Side-chain substitutions in a minibinder designed against a Flavobacteriaceae thioredoxin

The target was thioredoxin from Flavobacteriaceae: MSFKTIKLSEEQNKYFQDINVKQTWLVITEPWCGDAAQSLPFFNKLASSSENIELKIVLRDENPELMDSFLTYGSRSIPKLIILDKYLEVVNHWGPRSKAATKVVDDYVQKHDKIDEQLKTDLQLWYNKNKGEAIIVEMQDLVLCEKNSEFI

The starting minibinder was: QSPRELIRDALRLEEKGLFNKSVEVEVRKIGGSERETRTAEINSSRDHIDFFVEVYDIIMELDGEPKFRQQ

The two are predicted to dock like this:
Amino acid sequence: MSFKTIKLSEEQNKYFQDINVKQTWLVITEPWCGDAAQSLPFFNKLASSSENIELKIVLRDENPELMDSFLTYGSRSIPKLIILDKYLEVVNHWGPRSKAATKVVDDYVQKHDKIDEQLKTDLQLWYNKNKGEAIIVEMQDLVLCEKNSEFI
Amino acid sequence: QSPRELIRDALRLEEKGLFNKSVEVEVRKIGGSERETRTAEINSSRDHIDFFVEVYDIIMELDGEPKFRQQ
């Protein structure tokens, strides 16, 4: 599913349109990263729905010390999305996969004790069926927003 | 060096841009054996997002694994 064909529900669009706290979504990735192909287009769609969210992309291999500050169980796993406030302080982070996508991989490895072409196929089919819903739900939880003040 | 300082430095590097690069994406349809190659070229740093979106759109549509080539 390409960026141009990604459709957010009316409720999803409103949620991100209504974000009123300026923030930066900094993504550590590489152009060869297959997991990023399944996530960055959705991050871009969500960020584009808000005037307060700016998306930035940096390369893992050009930023080894930054990558080492955001390891996943000791590994330099990408993509990694870091949410920054206006002072560049880290608010939240995400990656390299949604919890649901991670479970697909973990269940396969537990059963087959390997990572192979069949896993890549199974994961791709899962992404095609999920259509980014797991990523969107997780980003709704992580985005920097006004905490207890709605419009009082 | 704190994470904020590393982030600041990474953002400054991003502002200076990426080197021009080309990426070959070799793709295989699910359940197929045929492969096809497409090429995307990186532009200036101000087009980072457009470049990555283009490369990732190719991968998502064609279930591929890109081969990276640096110019």

All structures and effects on binding described here were computed, and none was tested experimentally.

For the first variant, carrying the binder substitutions Ile7→Met and Tyr56→Arg, much tighter binding was computed. In helix 1, Ile7 had rested on target Leu26 and Leu84, whereas the longer, flexible methionine reached target Leu66, Phe70, Ile82 and Leu84. In helix 2, Tyr56 had hydrogen-bonded to target Thr29 and the Glu30 backbone, while arginine lay against target Ile6, Pro41 and Phe42. The binder also shifted, bringing its Phe19 onto target Ile57 and Leu59. Neither substitution could be credited alone, and both were carried forward in the new parent, the best design so far.

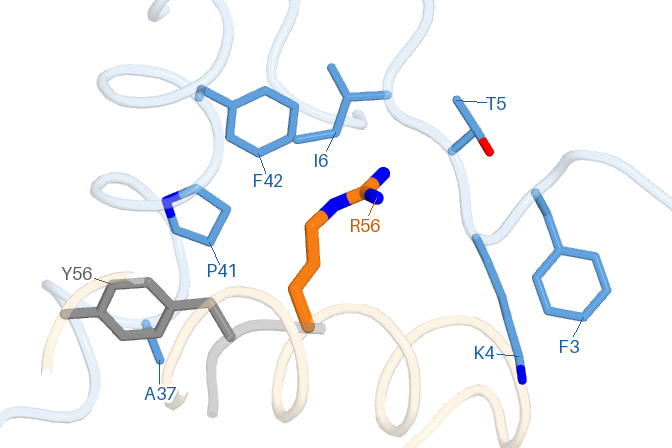
Tyr56→Arg near target Ile6, Pro41 and Phe42, with the old binder overlaid on the new pose (old side chain gray, new orange, target residues blue). Throughout, dashed lines are the polar contacts of just the one model drawn; only those that persist from model to model count as bonds in the text.

Predicted binding after Arg4→Lys, Arg46→Trp, Asp57→Glu and Glu61→Asp was greatly reduced. In the parent, Arg4 and Glu61 formed salt bridges with target Glu89 and Lys4, respectively, Asp57 touched that same lysine, and Arg46 grazed target Asn44. The variant could not be placed reliably on the target, so the roles of altered reach and the bulky tryptophan remained unresolved.

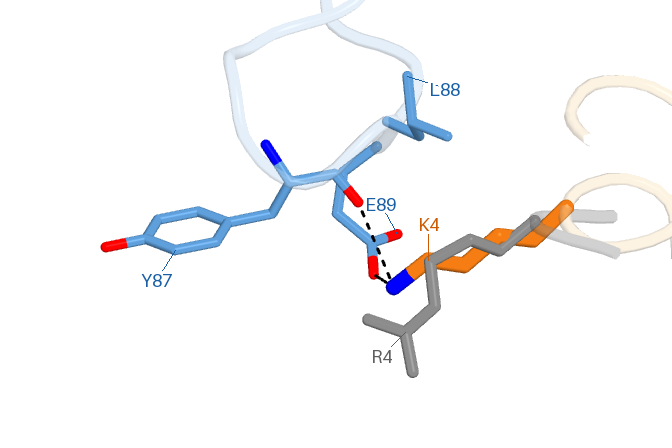
Arg4→Lys beside target Tyr87, Leu88 and Glu89.

Modelled engagement of the target by the Ile59→Gln, Gly64→His variant waned sharply. Ile59 had made only glancing contact, but the Gly64 backbone in strand 3 had hydrogen-bonded to target Asn128. In the shifted complex that bond was gone, Gln59 had no stable partner, and His64 merely brushed target Trp32. Glycine may have permitted a backbone shape that histidine could not easily adopt.

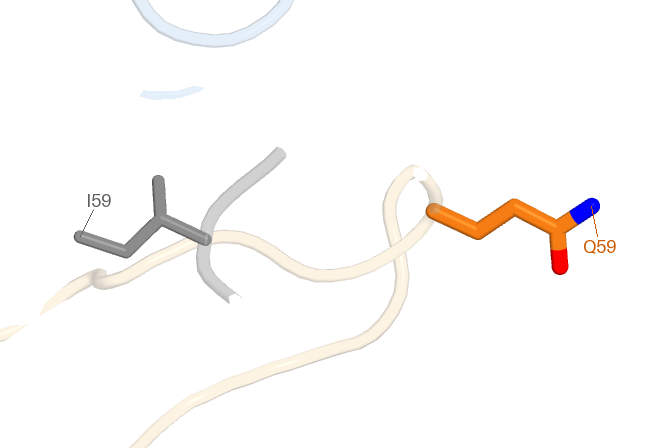
Ile59→Gln, with the old binder overlaid on the new pose and no target residue near enough to draw.

The next variant combined Glu14→Asp, Phe19→His, Glu61→Ala and Glu65→Asn. Relative to the parent, its predicted affinity was much lower. The shorter Asp14 kept the salt bridge to target Lys56 but no longer reached target Val58. The more polar His19 left the hydrophobic patch of target Ile57 and Leu59, while Ala61 gave up target Phe3 and Lys4, and Asn65 lost target Thr121 and Gln124.

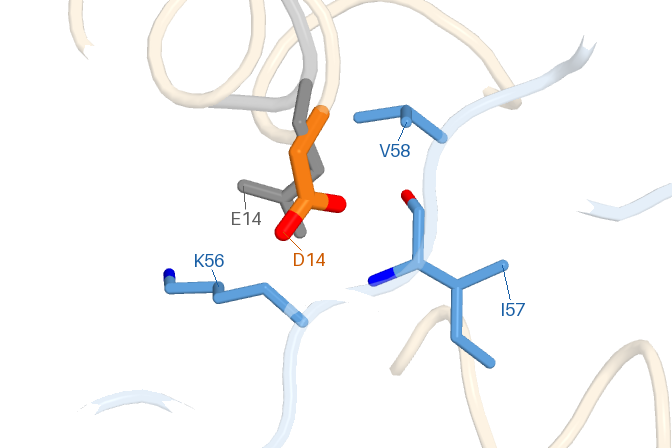
Glu14→Asp beside target Lys56, Ile57 and Val58.

The Arg8→Gly, Phe52→Arg, Glu65→Asp, Gln70→Tyr variant was expected to bind far less tightly than the parent, and no dependable pose emerged. Phe52, in helix 2, had occupied a nonpolar site formed by target Pro31, Ala36, Ala37, Leu40 and Pro41, where a charge would probably be costly to bury. Glycine may also have loosened helix 1, and the other substitutions put hydrogen bonds to target Thr121 and Trp32 at risk.

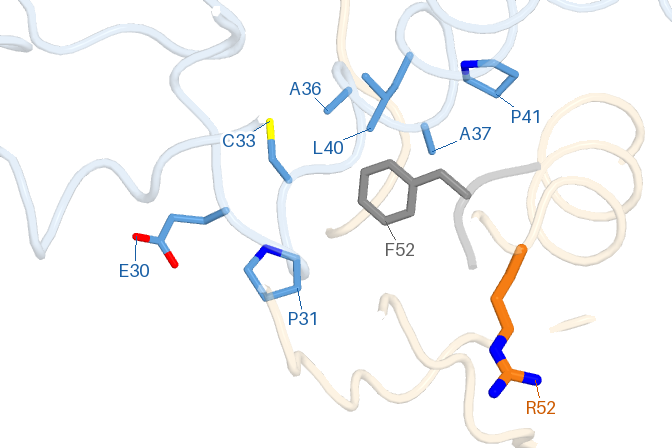
Phe52→Arg overlaid on the parent's pose, among target Pro31, Ala36, Ala37, Leu40 and Pro41.

Ala10→Glu, Phe52→Arg, Val53→Glu and Arg56→Lys were evaluated together, and the prediction was strongly unfavorable. The parent's residues 52, 53 and 56 all leaned on target Pro41, while its Ala10 sat near target Val58 and Leu66. Adding charges against these nonpolar surfaces was a plausible cause, although the variant's placement was too uncertain to inspect.

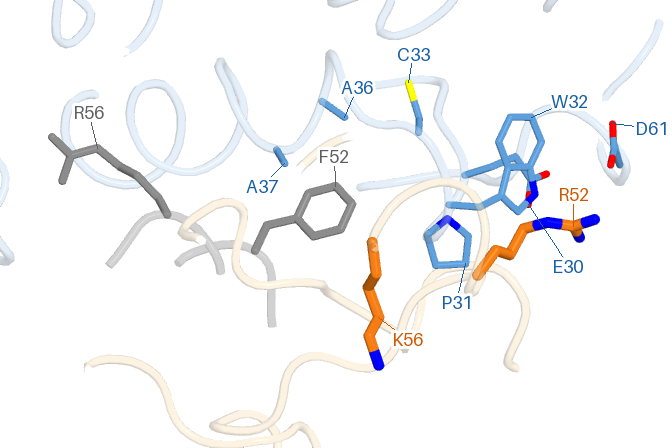
Phe52→Arg and Arg56→Lys overlaid on the parent's pose, with target Glu30, Pro31, Trp32 and Ala37.

Much weaker binding was computed for Phe19→Ile with Asp57→Glu. The binder's loop residue Phe19 had covered target Ile57 and Leu59, perhaps more fully than a branched isoleucine could. However, no reliable complex was obtained, and the longer acid at binder position 57, formerly against target Lys4, could equally have been responsible.

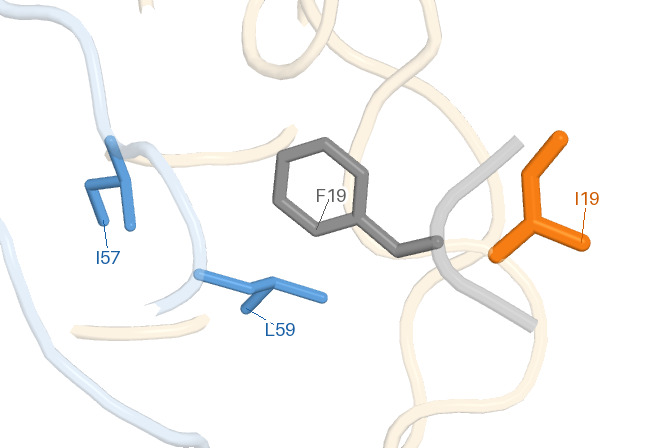
Phe19→Ile overlaid on the parent's pose, beside target Ile57 and Leu59.

Binding after Met7→Arg and Glu65→Asp was predicted to fall steeply, and the binder found no well-defined position. Arginine presumably suited the hydrophobic pocket of target Leu66, Phe70, Ile82 and Leu84 poorly. Shortening the binder's Glu65 may also have disturbed its hydrogen bond to target Thr121.

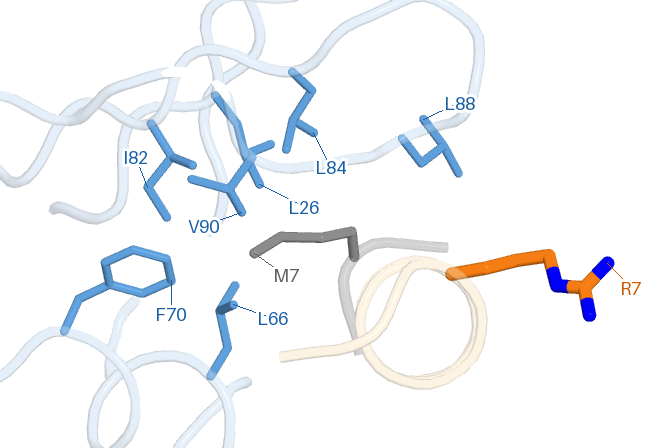
Met7→Arg overlaid on the parent's pose, among target Leu66, Phe70, Ile82 and Leu84.

Computed engagement by the Arg4→Glu, Phe52→Arg variant waned markedly, again without a trustworthy pose. The charge reversal put an acid where arginine had paired with target Glu89, and the other substitution removed the ring seated between target Pro31 and Pro41. Both repulsion and lost hydrophobic packing may have contributed.

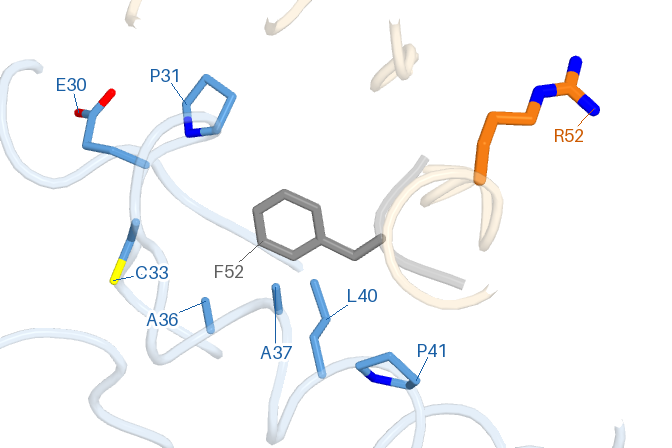
Phe52→Arg overlaid on the parent's pose, near target Pro31, Ala37, Leu40 and Pro41.

Another variant paired Glu14→Met with Phe51→Tyr. Its modelled affinity lay far below the parent's. Met14 spread over target Ile57, Val58 and Leu59 but could not form the salt bridge to target Lys56, while Tyr51 firmed up a faint contact with target Pro31. The binder's Lys21 also lost its bridge to target Glu30, suggesting that the added packing did not compensate for the missing charge pairs.

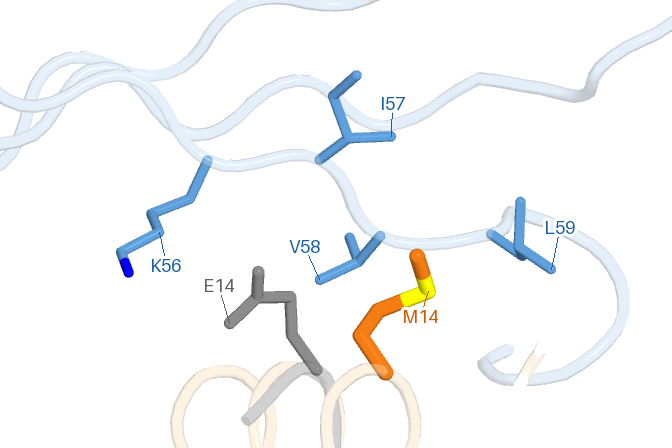
Glu14→Met beside target Lys56, Ile57, Val58 and Leu59.

The His48→Ala, Val53→Asp, Glu65→Met, Gln70→Glu variant was expected to bind more tightly than the parent. Asp53 exchanged valine's contact with target Pro41 for hydrogen bonds to target Asn44 and, through the backbone, Ser2. Met65 lay along target Lys120, Thr121 and Gln124, giving up a hydrogen bond but removing an acid from beside target Glu117. These changes may have outweighed apparent costs: Ala48 lost histidine's packing against target Glu30 and Pro31, and Glu70, still touching target Trp32, lost its hydrogen bond there and brought a like charge near target Glu30. All four substitutions passed into the new parent.

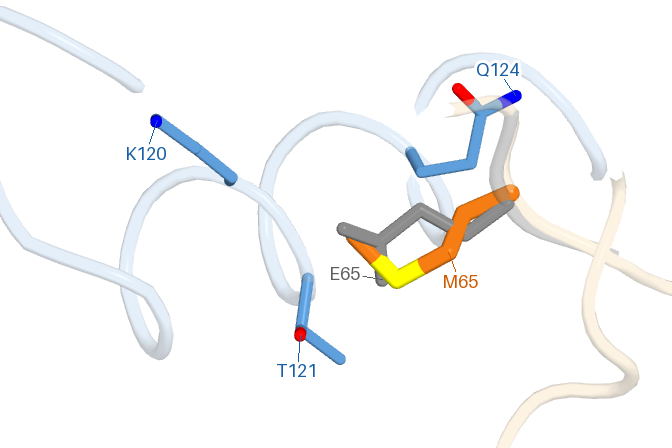
Glu65→Met beside target Lys120, Thr121 and Gln124.

Predicted binding after Glu14→Tyr and Ile30→Pro was much reduced from that of this parent. Tyr14 touched target Lys56 without the former salt bridge, and proline withdrew a binder loop contact with target Gln124 and Leu125. Either loss could have mattered.

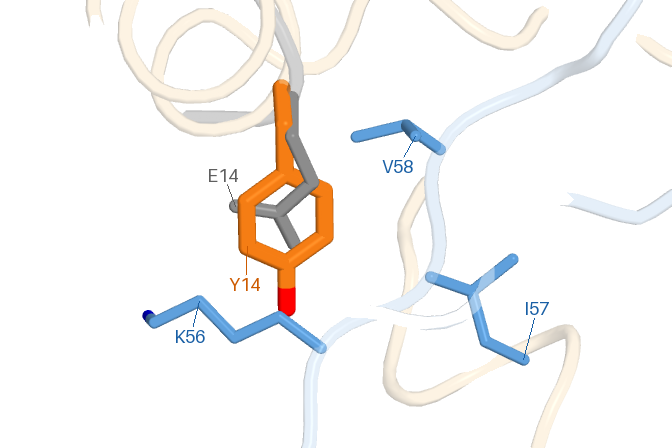
Glu14→Tyr beside target Lys56, Ile57 and Val58.

With Ala10→Glu, Val23→Ile, Phe52→Tyr and Asp53→Glu, modelled engagement waned greatly. Residue 10 moved from target Val58 to Asn63, Ile23 in strand 1 lost target Trp32, and Glu53 kept the bond to target Asn44 but lost Ser2. Tyr52 preserved the ring's packing and added hydrogen bonds to the target backbone at Glu30 and Pro31, so its own contacts did not explain the decline.

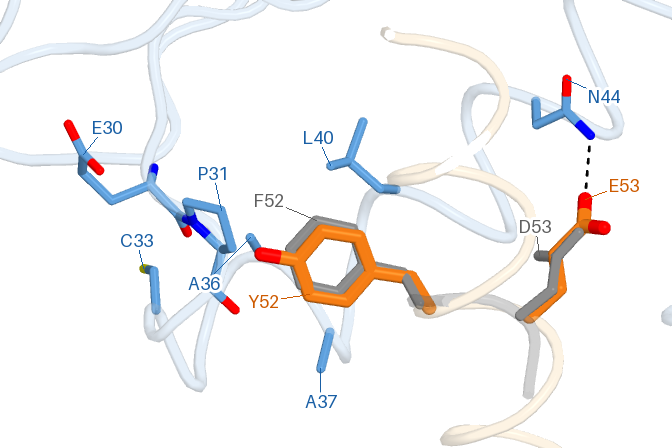
Phe52→Tyr and Asp53→Glu near target Glu30, Pro31, Leu40 and Asn44.

Val23→Ile was also evaluated with Ser45→Tyr, and the predicted effect was highly unfavorable. Ile23 again lost target Trp32. Ser45, in helix 2, had hydrogen-bonded to the backbone of target Ile57, whereas tyrosine only rested against that residue. Its bulk may have crowded the neighborhood, since the binder's Phe19 also parted from target Ile57.

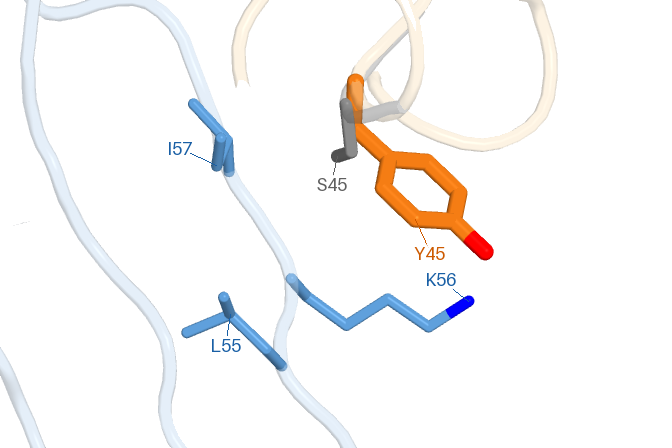
Ser45→Tyr beside target Leu55, Lys56 and Ile57.

Far weaker binding was computed for Val23→Leu, Arg46→Tyr, Ile59→Gln and Phe68→Leu. Phe68, in strand 3, had covered target Trp32, Cys33, Gly34 and Ala37, but the binder changed position and Leu68 lay instead on target Ile6, Pro41 and Phe42. Leu23 also lost target Trp32, while binder residues 46 and 59 made little or no contact before or after. Release of the surface around the tryptophan was thus a likely contributor.

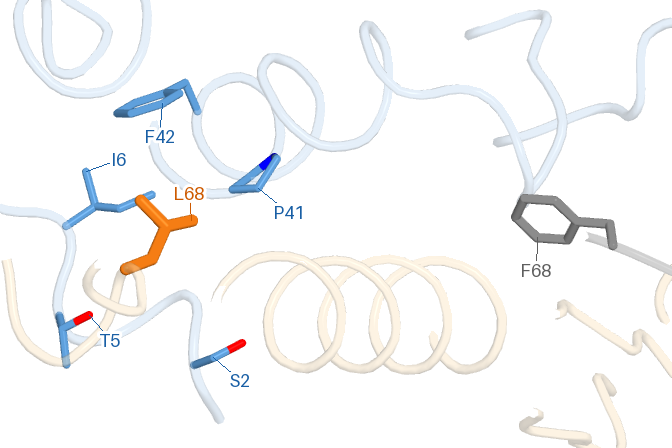
Phe68→Leu near target Ile6, Pro41 and Phe42, with the old binder overlaid on the new pose.

Binding after Met7→Ser, Ala10→Val, Ile59→Phe and Phe68→Val was predicted to be reduced. The small, polar Ser7 vacated methionine's hydrophobic pocket, Val10 lost target Val58, and Val68 touched only target Pro31 and Trp32. Phe59 gained packing against target Ala37 and Gln38, which may have softened the loss.

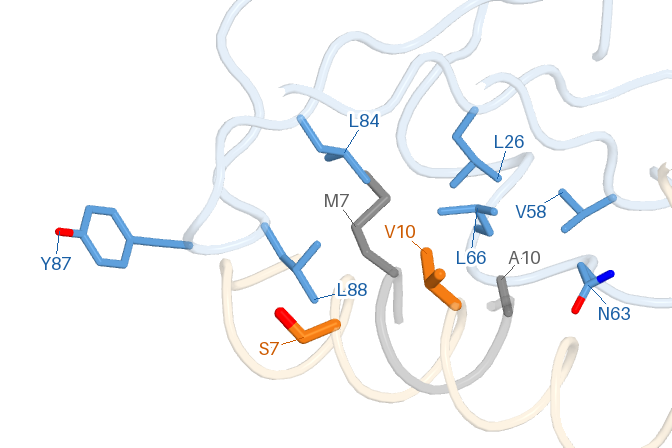
Met7→Ser and Ala10→Val near target Leu26, Val58, Leu66 and Leu84.

Computed engagement by the Arg8→Met, Leu11→Met, Arg56→Phe, Asp57→Ser variant persisted essentially unchanged. Met8 kept the contact with target Leu88, and Met11 retained target Leu26 and Lys56 while adding Leu88. Phe56 covered target Ile6, Pro41 and Phe42 as arginine had, though without its hydrogen bond to target Ser2, and Ser57 kept a bond to the Ser2 backbone but lost target Met1. Added packing may have balanced the lost polar contacts, and the parent was retained.

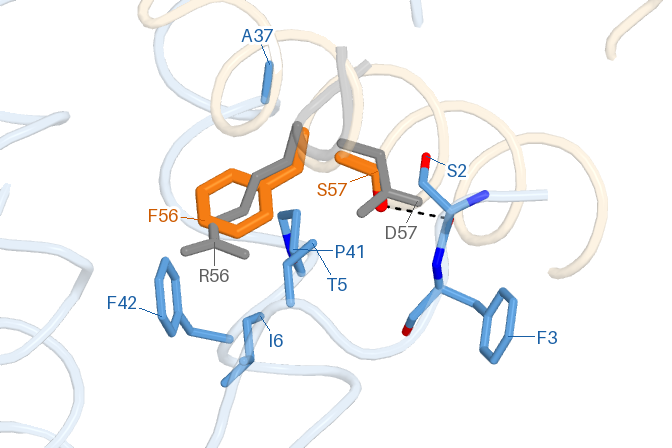
Arg56→Phe and Asp57→Ser near target Ser2, Ile6, Pro41 and Phe42.

The best design overall, predicted to bind far more tightly than the starting binder, carried Ile7→Met, His48→Ala, Val53→Asp, Tyr56→Arg, Glu65→Met and Gln70→Glu: QSPRELMRDALRLEEKGLFNKSVEVEVRKIGGSERETRTAEINSSRDAIDFFDEVRDIIMELDGMPKFREQ

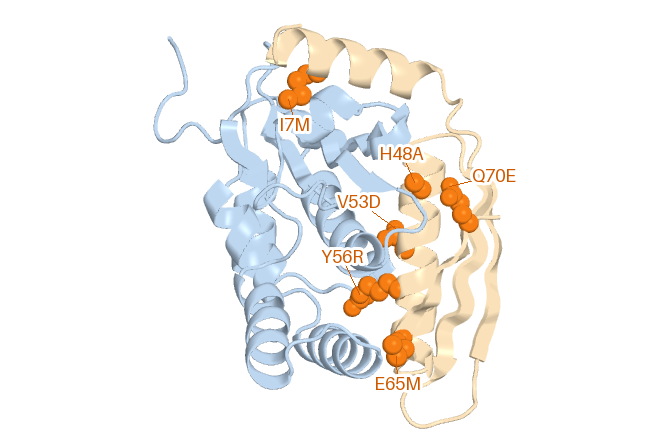
The final complex, with the target pale blue, the binder pale orange and side chains that differ from the start as orange spheres.

Because substitutions always came in groups, preferences at single positions remained inferences. The predictions favored a binder that covered the target's nonpolar patches: Met7 in the pocket around target Leu66 and Leu84, Phe19 on target Ile57 and Leu59, Phe52 between target Pro31 and Pro41, Val23 and Phe68 around target Trp32, and Ile30 and an uncharged Met65 near target Gln124. Binder position 56 accommodated arginine or phenylalanine, suggesting that packing against target Ile6, Pro41 and Phe42 mattered more there than charge.

Around these patches, the predictions favored polar side chains of matching charge and reach, pairing binder Arg4 with target Glu89, Glu14 with target Lys56, Lys21 with target Glu30 and Asp61, Ser45 with the target Ile57 backbone, and Asp53 with target Asn44. They disfavored variants that introduced charge at binder positions 7, 10 or 52, replaced Glu14 or Phe19, enlarged Ala10, Val23, Ser45 or Gly64, or shrank Met7 or Phe68.